The antibody Fv covered a largely polar surface of a DUF2249 domain-containing protein from Actinomycetes, where loops and short helical stretches presented lysine, arginine and histidine beside a few strand residues. Every structure and binding outcome here was computed, not measured.

Target: MTLYDPHAAADTDEFDVRKIPKSQRHPMIFARFDELAAGESFVLVNSHDPIHLREEFARDRPGTYDWRYLQGSTSDRLWRIRIVRITEP

Starting Fv: VH: EVKLEESGGGLVQPGGSMKLSCATSGFDFSDYDMDWVRQSPEKGLEWVAEILPKDDDGATYYAESVKGRFTISRDDSKRRVYLQMNTLRAEDTGIYYCTGYQYAEYEEYYWGQGTLVTVSA VL: DVVMTQTPLSLPVSLGNQASISCRSSQSLLNYDGDNSLHWYLQKPGQSPKLLIYKASNRYSGVPDRFSGSGSGTDFTLKISRVEAEDLGVYFCSQYLKLPITFGSGTKLEIK

Modelled complex:
């Protein structure tokens, strides 16, 4: 009996925005980030490299986060990024 | 009602240029990935190009067979997508469809009716 | 590129009989969510392709329940349980897991 099912629902710290209308994604991602305590994180799951979102984080939340690409390439249409809160709210 | 309508096809000589347009209505165009797919008897269905929404940096992608010759673009205020085709070759002949895709729970895919491009001396 | 191999290329069938069309991919189409990134289309004469089945097994809106898709990973099947005259056309499978998006060569369904 395996303890892992690769087809199971996403990890509890994953935030999959692919099923959310694109106009709502960025506000919801920032809301999720703003709720984090220092040292907490979530994994953003997106179909594209979220370059514009990354620029918004640099502009609107400077010095508060760490951005770690876990997975992705243009051909894969799957991008996973760990966003870590590094300062207290 | 969702509509995608391609235009701008016709006869063109090898080495020539042509610009296709796709007019859309009935969906929130600015949120959609837009693609061109072509169809010919020799090659069947062949993906040509994709342009992402402005919120995804408007990134563009091309099939290897058209890189450097074709340019996809979009105008969100007019709800149109374009394909500029330069240095046309006989193997570019086919019916060109525009398609719209939004990744969502129900997978929304829209196809136009196509416009014929014939590249012949 | 992901190569899509479709068989048969031509499928004559009597009305009311079952039709079965195979599609194989050169690599797994399972995405991160465990969904298969494979579509089935029907192109009727003089028309553009129309979506029949998405994610290998889900019928698109308005598609009759005599159409079913199955399979996972690299091997996929489209079945039509009771072929009707309006089912005439060319059936394509397509993968959208990786760019470039690629298509099978098509199966022409012919009514005997």
């Amino acid at each position: 009996m395996t303890l892992y099912d690769p087809h199971a629902a996403a990890d509890t710290d994953e935030f999959d925005v692919r099923k959310i209308p694109k106009s709502q994604r960025h506000p919801m991602i920032f809301a999720r980030f703003d709720e984090l305590a220092a040292g907490e994180s979530f994994v953003l799951v997106n179909s594209h490299d979220p370059i514009h979102l990354r620029e918004e984080f640099a502009r609107d939340r400077p010095g508060t986060y760490d951005w770690r690409y876990l997975q992705g390439s243009t051909s894969d249409r799957l991008w996973r990024i760990r966003i870590v809160r590094i300062t207290e709210p | 009602e969702v509509k995608l309508e391609e235009s701008g096809g016709g006869l063109v000589q090898p080495g020539g240029s042509m610009k296709l347009s796709c007019a859309t209505s009935g969906f929130d165009f600015s949120d959609y990935d837009m693609d061109w797919v072509r169809q010919s008897p020799e090659k069947g269905l062949e993906w040509v190009a994709e342009i992402l929404p402005k919120d995804d940096d408007g990134a563009t992608y091309y099939a290897e067979s058209v890189k450097g010759r074709f340019t996809i673009s979009r105008d969100d205020s007019k709800r149109r997508v374009y394909l500029q085709m330069n240095t046309l070759r006989a193997e570019d002949t086919g019916i060109y469809y525009c398609t719209g895709y939004q990744y969502a729970e129900y997978e929304e895919y829209y196809w136009g009716q196509g416009t014929l491009v014939t590249v012949s001396a | 590129d992901v190569v899509m191999t479709q068989t048969p290329l031509s499928l004559p069938v009597s009305l009311g009989n079952q039709a079965s069309i195979s599609c194989r991919s050169s690599q797994s189409l399972l995405n991160y969510d465990g969904d298969n990134s494979l579509h089935w289309y029907l192109q009727k004469p003089g028309q553009s392709p129309k979506l029949l089945i998405y994610k290998a097994s889900n019928r698109y809106s308005g598609v009759p329940d005599r159409f079913s898709g199955s399979g996972s990973g690299t091997d996929f099947t489209l079945k039509i349980s009771r072929v009707e005259a309006e089912d005439l056309g060319v059936y394509f499978c397509s993968q959208y897991l990786k760019l470039p998006i690629t298509f099978g060569s098509g199966t022409k369904l012919e009514i005997k």

Binder residues carry H: or L: for the heavy or light chain and are numbered sequentially along each. Unprefixed residues are the target's.

## Variant 1: CDR-L1 and L3

L:Y32M replaced a ring that packed against L78 and hydrogen-bonded to E14 and R80, while L:K98G removed a salt bridge to D76. My read of the prediction was a probable loss in affinity against the starting design. No reliable pose emerged, so lost polar anchoring was only a plausible explanation.

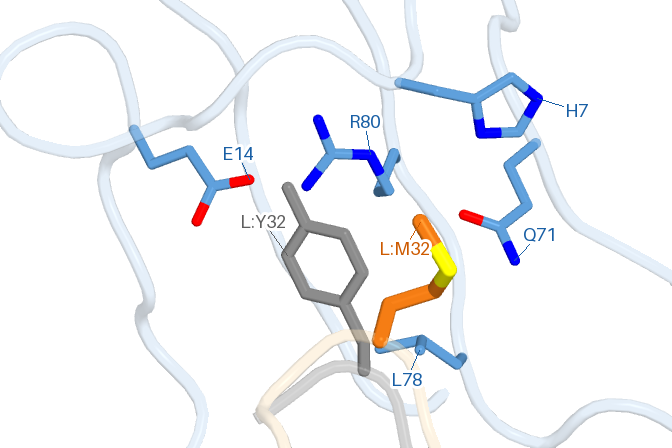
L:Y32M near E14, L78 and R80, with the old side chain gray, the new one orange and target residues blue. These views use one predicted model apiece and draw its polar contacts as dashes; the text follows the consensus of the predictions, so the two can differ.

## Variant 2: CDR-H3 and L3

H:Y103E changed a ring lying against R18 and K19, L:K98Q neutralized the partner of D76, and L:L99Y enlarged a residue touching S75 and R77. Against the working design, these mutations were predicted to leave a poorer binder. It could not be placed with confidence, though losing the D76 bridge may have mattered.

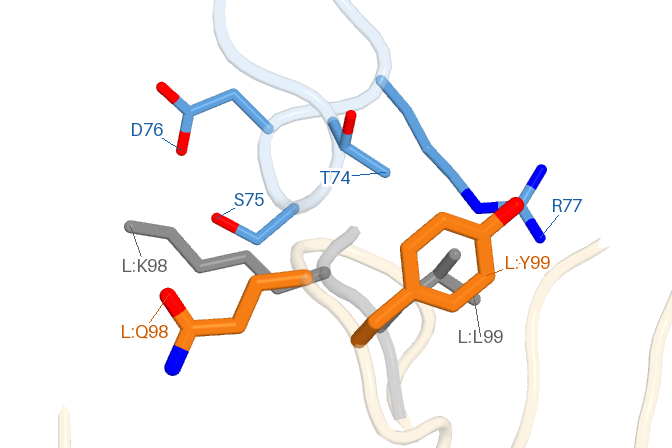
L:L99Y and L:K98Q near S75, D76 and R77, superimposed on the earlier pose.

## Variant 3: CDR-H2, L1 and L3

H:D55I and L:L97H altered residues that grazed H26 and H52, and S75 to R77, respectively. L:D33Y replaced an aspartate paired with R18 but close to acidic D16. Owing to these mutations, the complex was expected to weaken. The pose was too uncertain to show why.

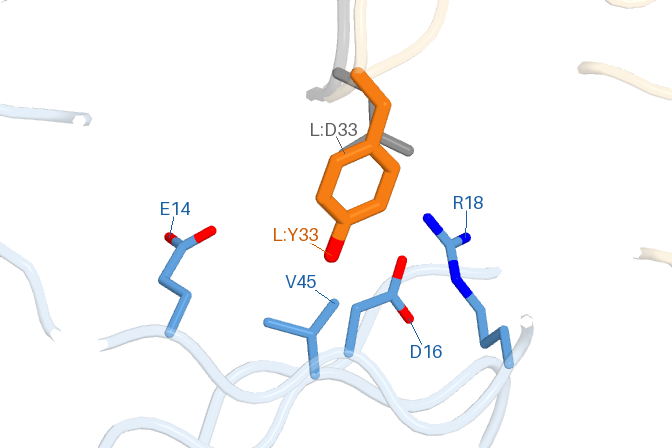
L:D33Y beside E14, D16, R18 and V45.

## Variant 4: CDR-L1 and L3

L:D33Y, at the R18 bridge, and L:L99Y, against S75 and R77, returned with L:G34D, where glycine had no steady contact. I read the prediction as a probable gain in affinity, and this became the working design.

L:Y33 hydrogen-bonded to E14 and R80 and packed against E14, V45 and L78, while L:Y32 gave up its packing on E14 and L78. L:Y99 kept the backbone hydrogen bond to S75 and added packing there, and L:D34 only brushed H7. Tyrosine plausibly suited the mixed polar and apolar patch around V45. Both tyrosines had appeared in losing combinations, however, so the credit belonged to the set.

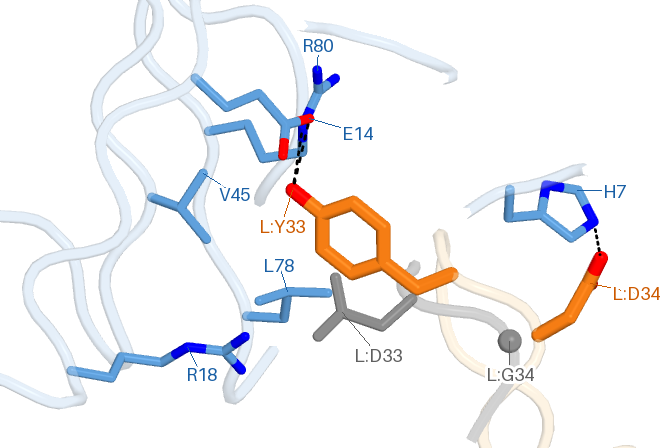
L:D33Y and L:G34D near H7, E14, V45, L78 and R80, with the old binder superimposed on the new pose.

## Variant 5: around R77

H:E50K reversed a charge paired with R77, and L:Y96K replaced a residue whose backbone bonded to that arginine. Relative to the working design, the pair was predicted to make a far poorer binder. No dependable pose was found, but two lysines beside an arginine suggested repulsion.

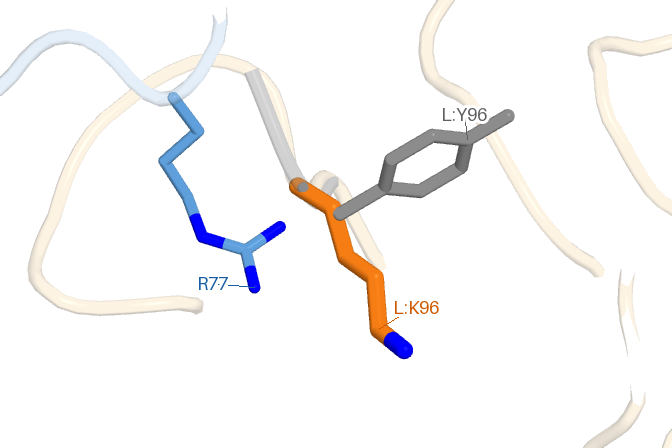
L:Y96K beside R77, superimposed on the earlier pose.

## Variant 6: CDR-H2, L1 and L3

H:D56R reversed an acid bridging K22 and R25, L:Y33T removed the ring lying on E14, V45 and L78, and L:Y96F altered a backbone partner of R77. With these mutations, predicted binding weakened sharply. The geometry was unresolved, although arginine facing basic residues and the missing ring were both likely costs.

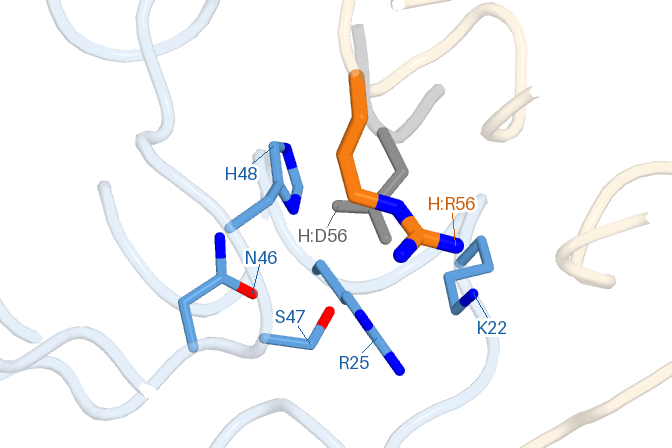
H:D56R near K22, R25 and H48, overlaid on the earlier pose.

## Variant 7: CDR-H3

H:Q102W and H:E105Y changed residues without steady contacts, while H:Y103E replaced the ring on R18 and K19. My read was a probable gain in computed affinity, and all three were carried forward.

H:Y105 now lay against K19, H:E103 grazed R18, and H:W102 found no lasting partner. Elsewhere, H:D31 gained hydrogen bonds to S23 and H:E50 to H48, while H:D56 lost its H48 packing. Exchanging the positions of acid and ring may have suited this basic stretch, though H:Y103E had also been part of a predicted loss in variant 2.

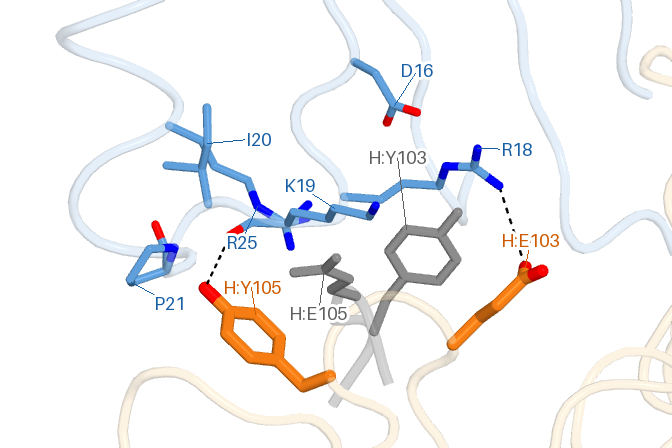
H:Y103E and H:E105Y near R18, K19 and R25.

## Variant 8: CDR-H2 and L3

H:E50Q neutralized the partner of R77 and H48, H:L52F enlarged a leucine resting on H48, and L:K98Q removed the charge facing D76. The result was predicted to bind far more poorly than the working design. With no trustworthy pose, I could only suspect the lost salt bridges or crowding at H48.

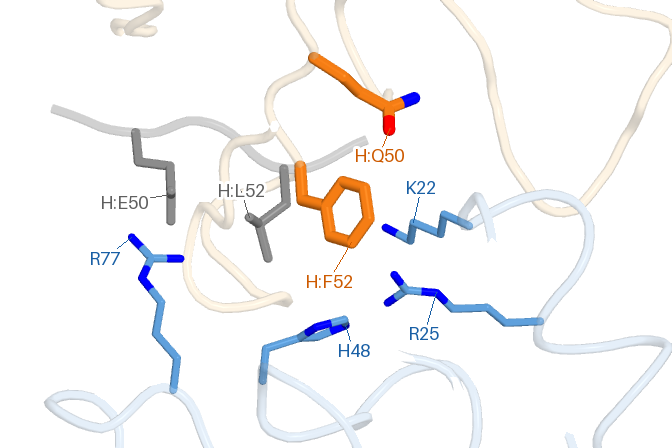
H:L52F and H:E50Q near K22, R25, H48 and R77.

## Variant 9: CDR-H1 and L1

H:D31E lengthened an acid touching P21 and hydrogen-bonded to S23, and L:N31D changed a residue packed against L78. Owing to this pair, the modelled complex strengthened, giving a new working design.

H:E31 kept those contacts and also reached K22, packing against it and bonding to its backbone, while L:D31 only skimmed L78. H:D56 gained an R25 bridge and H48 packing, and H:D57 bonded to the I51 backbone, though H:E50 lost its H48 hydrogen bond. The extra methylene probably improved reach toward the start of the helix, but neither mutation was tried alone.

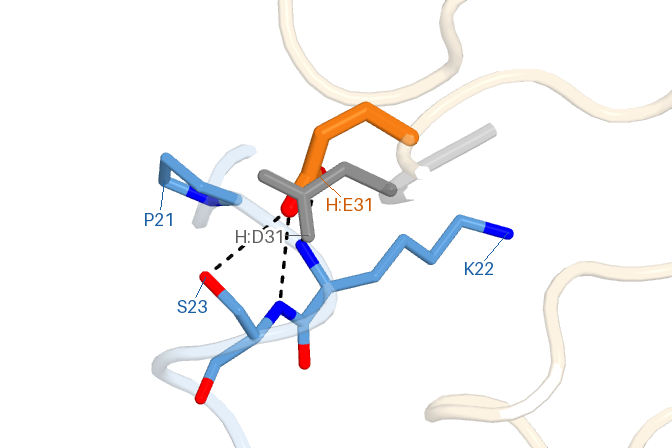
H:D31E beside P21, K22 and S23.

## Variant 10: CDR-H2 and L3

H:D55I replaced an acid against K22 and S23, L:L97H a residue bonded backbone to backbone with R77, and L:K98Q the partner of D76. I read the prediction as a probable large loss in affinity.

H:I55 packed against K22 and H26, but both new light-chain residues made only glancing contact. The bridges from H:D56 to R25 and from H:E103 to K22, present in the working design, also went. Polar anchoring seemed to suffer on both chains.

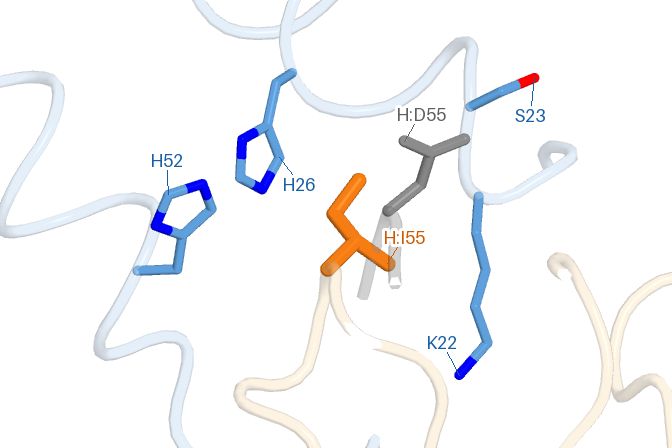
H:D55I near K22, S23, H26 and H52.

## Variant 11: CDR-H2

H:P53D replaced a proline resting on K22, and H:D55I again changed the acid against K22 and S23. Compared with the working design, the pair was predicted to give a poorer binder.

H:D53 formed a salt bridge with K22, and H:I55 touched K22 and H26. However, H:D56 lost its K22 packing and R25 bridge, and H:D57 its I51 bond. The new ion pair apparently did not repay disturbing the loop.

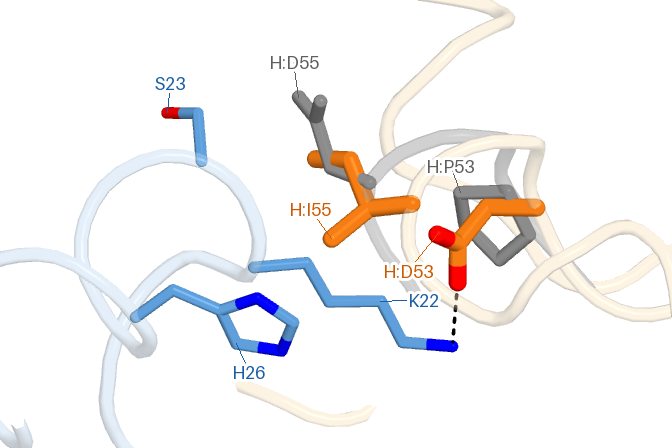
H:D55I and H:P53D beside K22, S23 and H26.

## Variant 12: CDR-H2 and L3

H:L52Q put a polar residue in place of the leucine on H48. L:Y99I and L:I101M changed residues packed against R77, the tyrosine also hydrogen-bonding to it. With these changes, the complex was predicted to weaken greatly.

H:Q52 still touched H48, and L:I99 kept its packing and backbone bond but lost the R77 hydrogen bond. L:M101 had no steady contact. A poorer fit around R77 seemed likely, despite new contacts there from L:Y96.

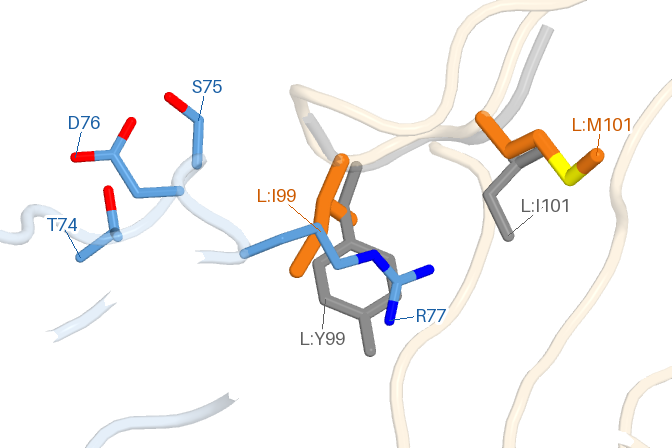
L:Y99I and L:I101M near S75, D76 and R77.

## Variant 13: the heavy-chain loops

H:D33Y removed a K22 salt bridge, H:L52Q changed the leucine on H48, and H:A104E replaced a methyl tucked against I20 and P21. My read was a probable large drop in predicted affinity.

H:Y33 packed against K22 and H48 and hydrogen-bonded to S47 and H48, H:Q52 stayed on H48, and H:E104 paired with R77. Yet H:D56 also lost its K22 bridge, and H:E31 a bond to S23. Stripping charge partners from K22 may have outweighed the additions.

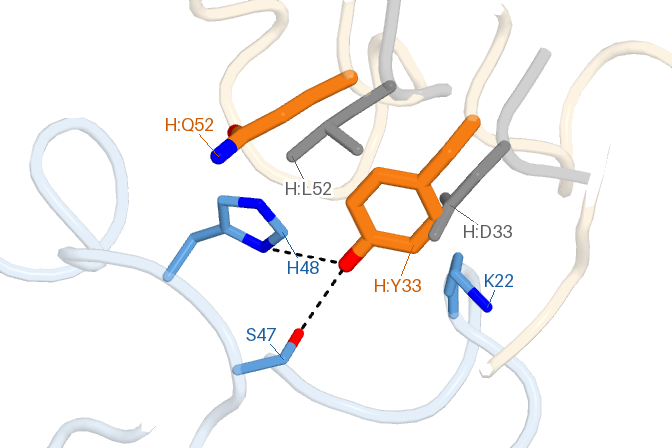
H:D33Y and H:L52Q near K22, S47 and H48.

## Variant 14: three tyrosines

H:Y106N changed a residue with no steady contact, L:Y32F a ring against Q71 and R80, and L:Y96L a backbone partner of R77. Against the working design, poorer binding was predicted. Contacts at these positions were unchanged and did not explain the result, although H:D56 lost its R25 bridge.

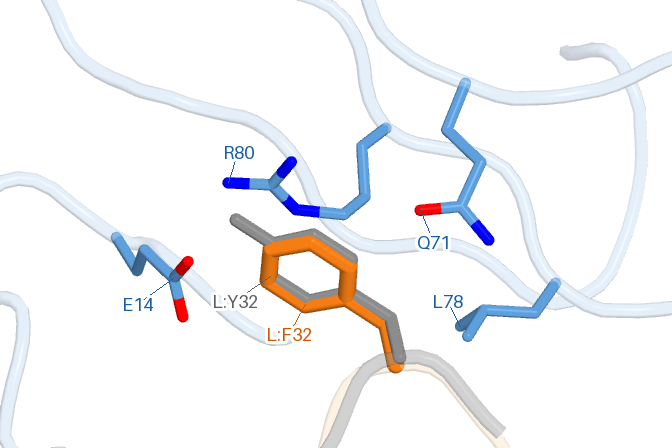
L:Y32F near E14, Q71, L78 and R80.

## Variant 15: CDR-L1 and L3

L:D31P changed a residue grazing L78, L:Y32H the ring on Q71 and R80, and L:Y99E the tyrosine holding S75 and R77. Owing to these mutations, the modelled complex weakened markedly.

L:P31 packed against L78, L:H32 traded its packing for a backbone bond to R80, and L:E99 lost the R77 hydrogen bond. L:D34 gained an R18 bridge, but CDR-H2 lost its links to R25, I51 and H52. Those scattered losses probably outweighed the gains.

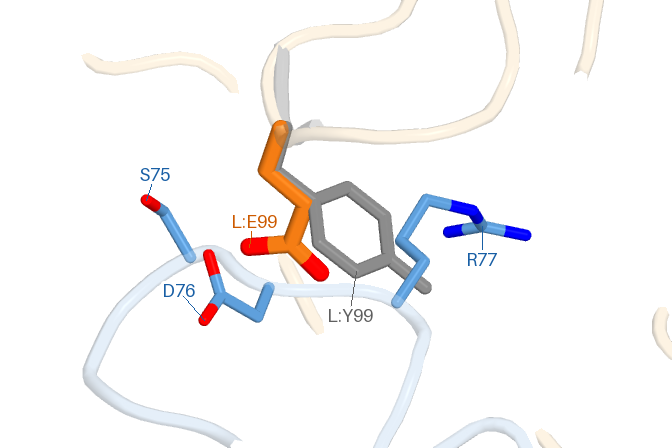
L:Y99E beside S75, D76 and R77.

## The best design

Variant 9 was the best overall, with a confidently modelled interface and far better predicted binding than the start. It carried H:D31E, H:Q102W, H:Y103E, H:E105Y, L:N31D, L:D33Y, L:G34D and L:L99Y.

Final Fv: VH: EVKLEESGGGLVQPGGSMKLSCATSGFDFSEYDMDWVRQSPEKGLEWVAEILPKDDDGATYYAESVKGRFTISRDDSKRRVYLQMNTLRAEDTGIYYCTGYWEAYYEEYYWGQGTLVTVSA VL: DVVMTQTPLSLPVSLGNQASISCRSSQSLLDYYDDNSLHWYLQKPGQSPKLLIYKASNRYSGVPDRFSGSGSGTDFTLKISRVEAEDLGVYFCSQYLKYPITFGSGTKLEIK

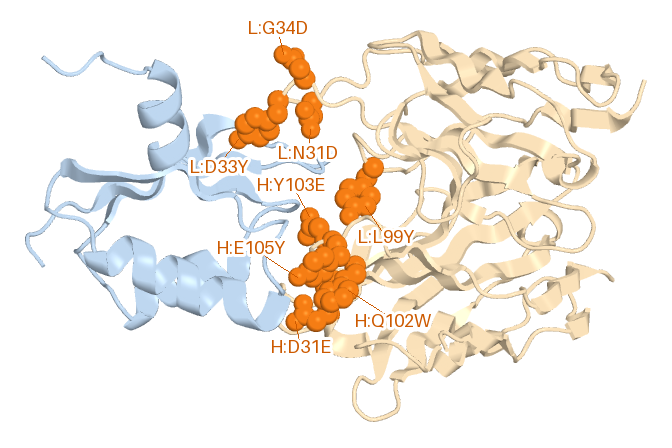
The final complex, with the target pale blue, the binder pale orange and side chains that differ from the start as orange spheres.

## What this target wants

The predictions favored acids around K22, S23 and R25, supplied by H:E31, H:D33, H:D56 and H:E103, with compact apolar packing from H:L52, H:P53 and H:A104. Around R77 they favored an acid at H:50, tyrosine at L:99, isoleucine at L:101 and backbone bonds from L:Y96 and L:L97, while L:K98 paired with D76. Tyrosines at L:32 and L:33 suited the mixed surface of E14, V45, Q71, L78 and R80.

They disfavored combinations that pointed positive charge at the basic residues, neutralized H:E50 or L:K98, put isoleucine at H:55, or replaced those light-chain tyrosines. Because mutations always came in groups, each positional preference remains an inference.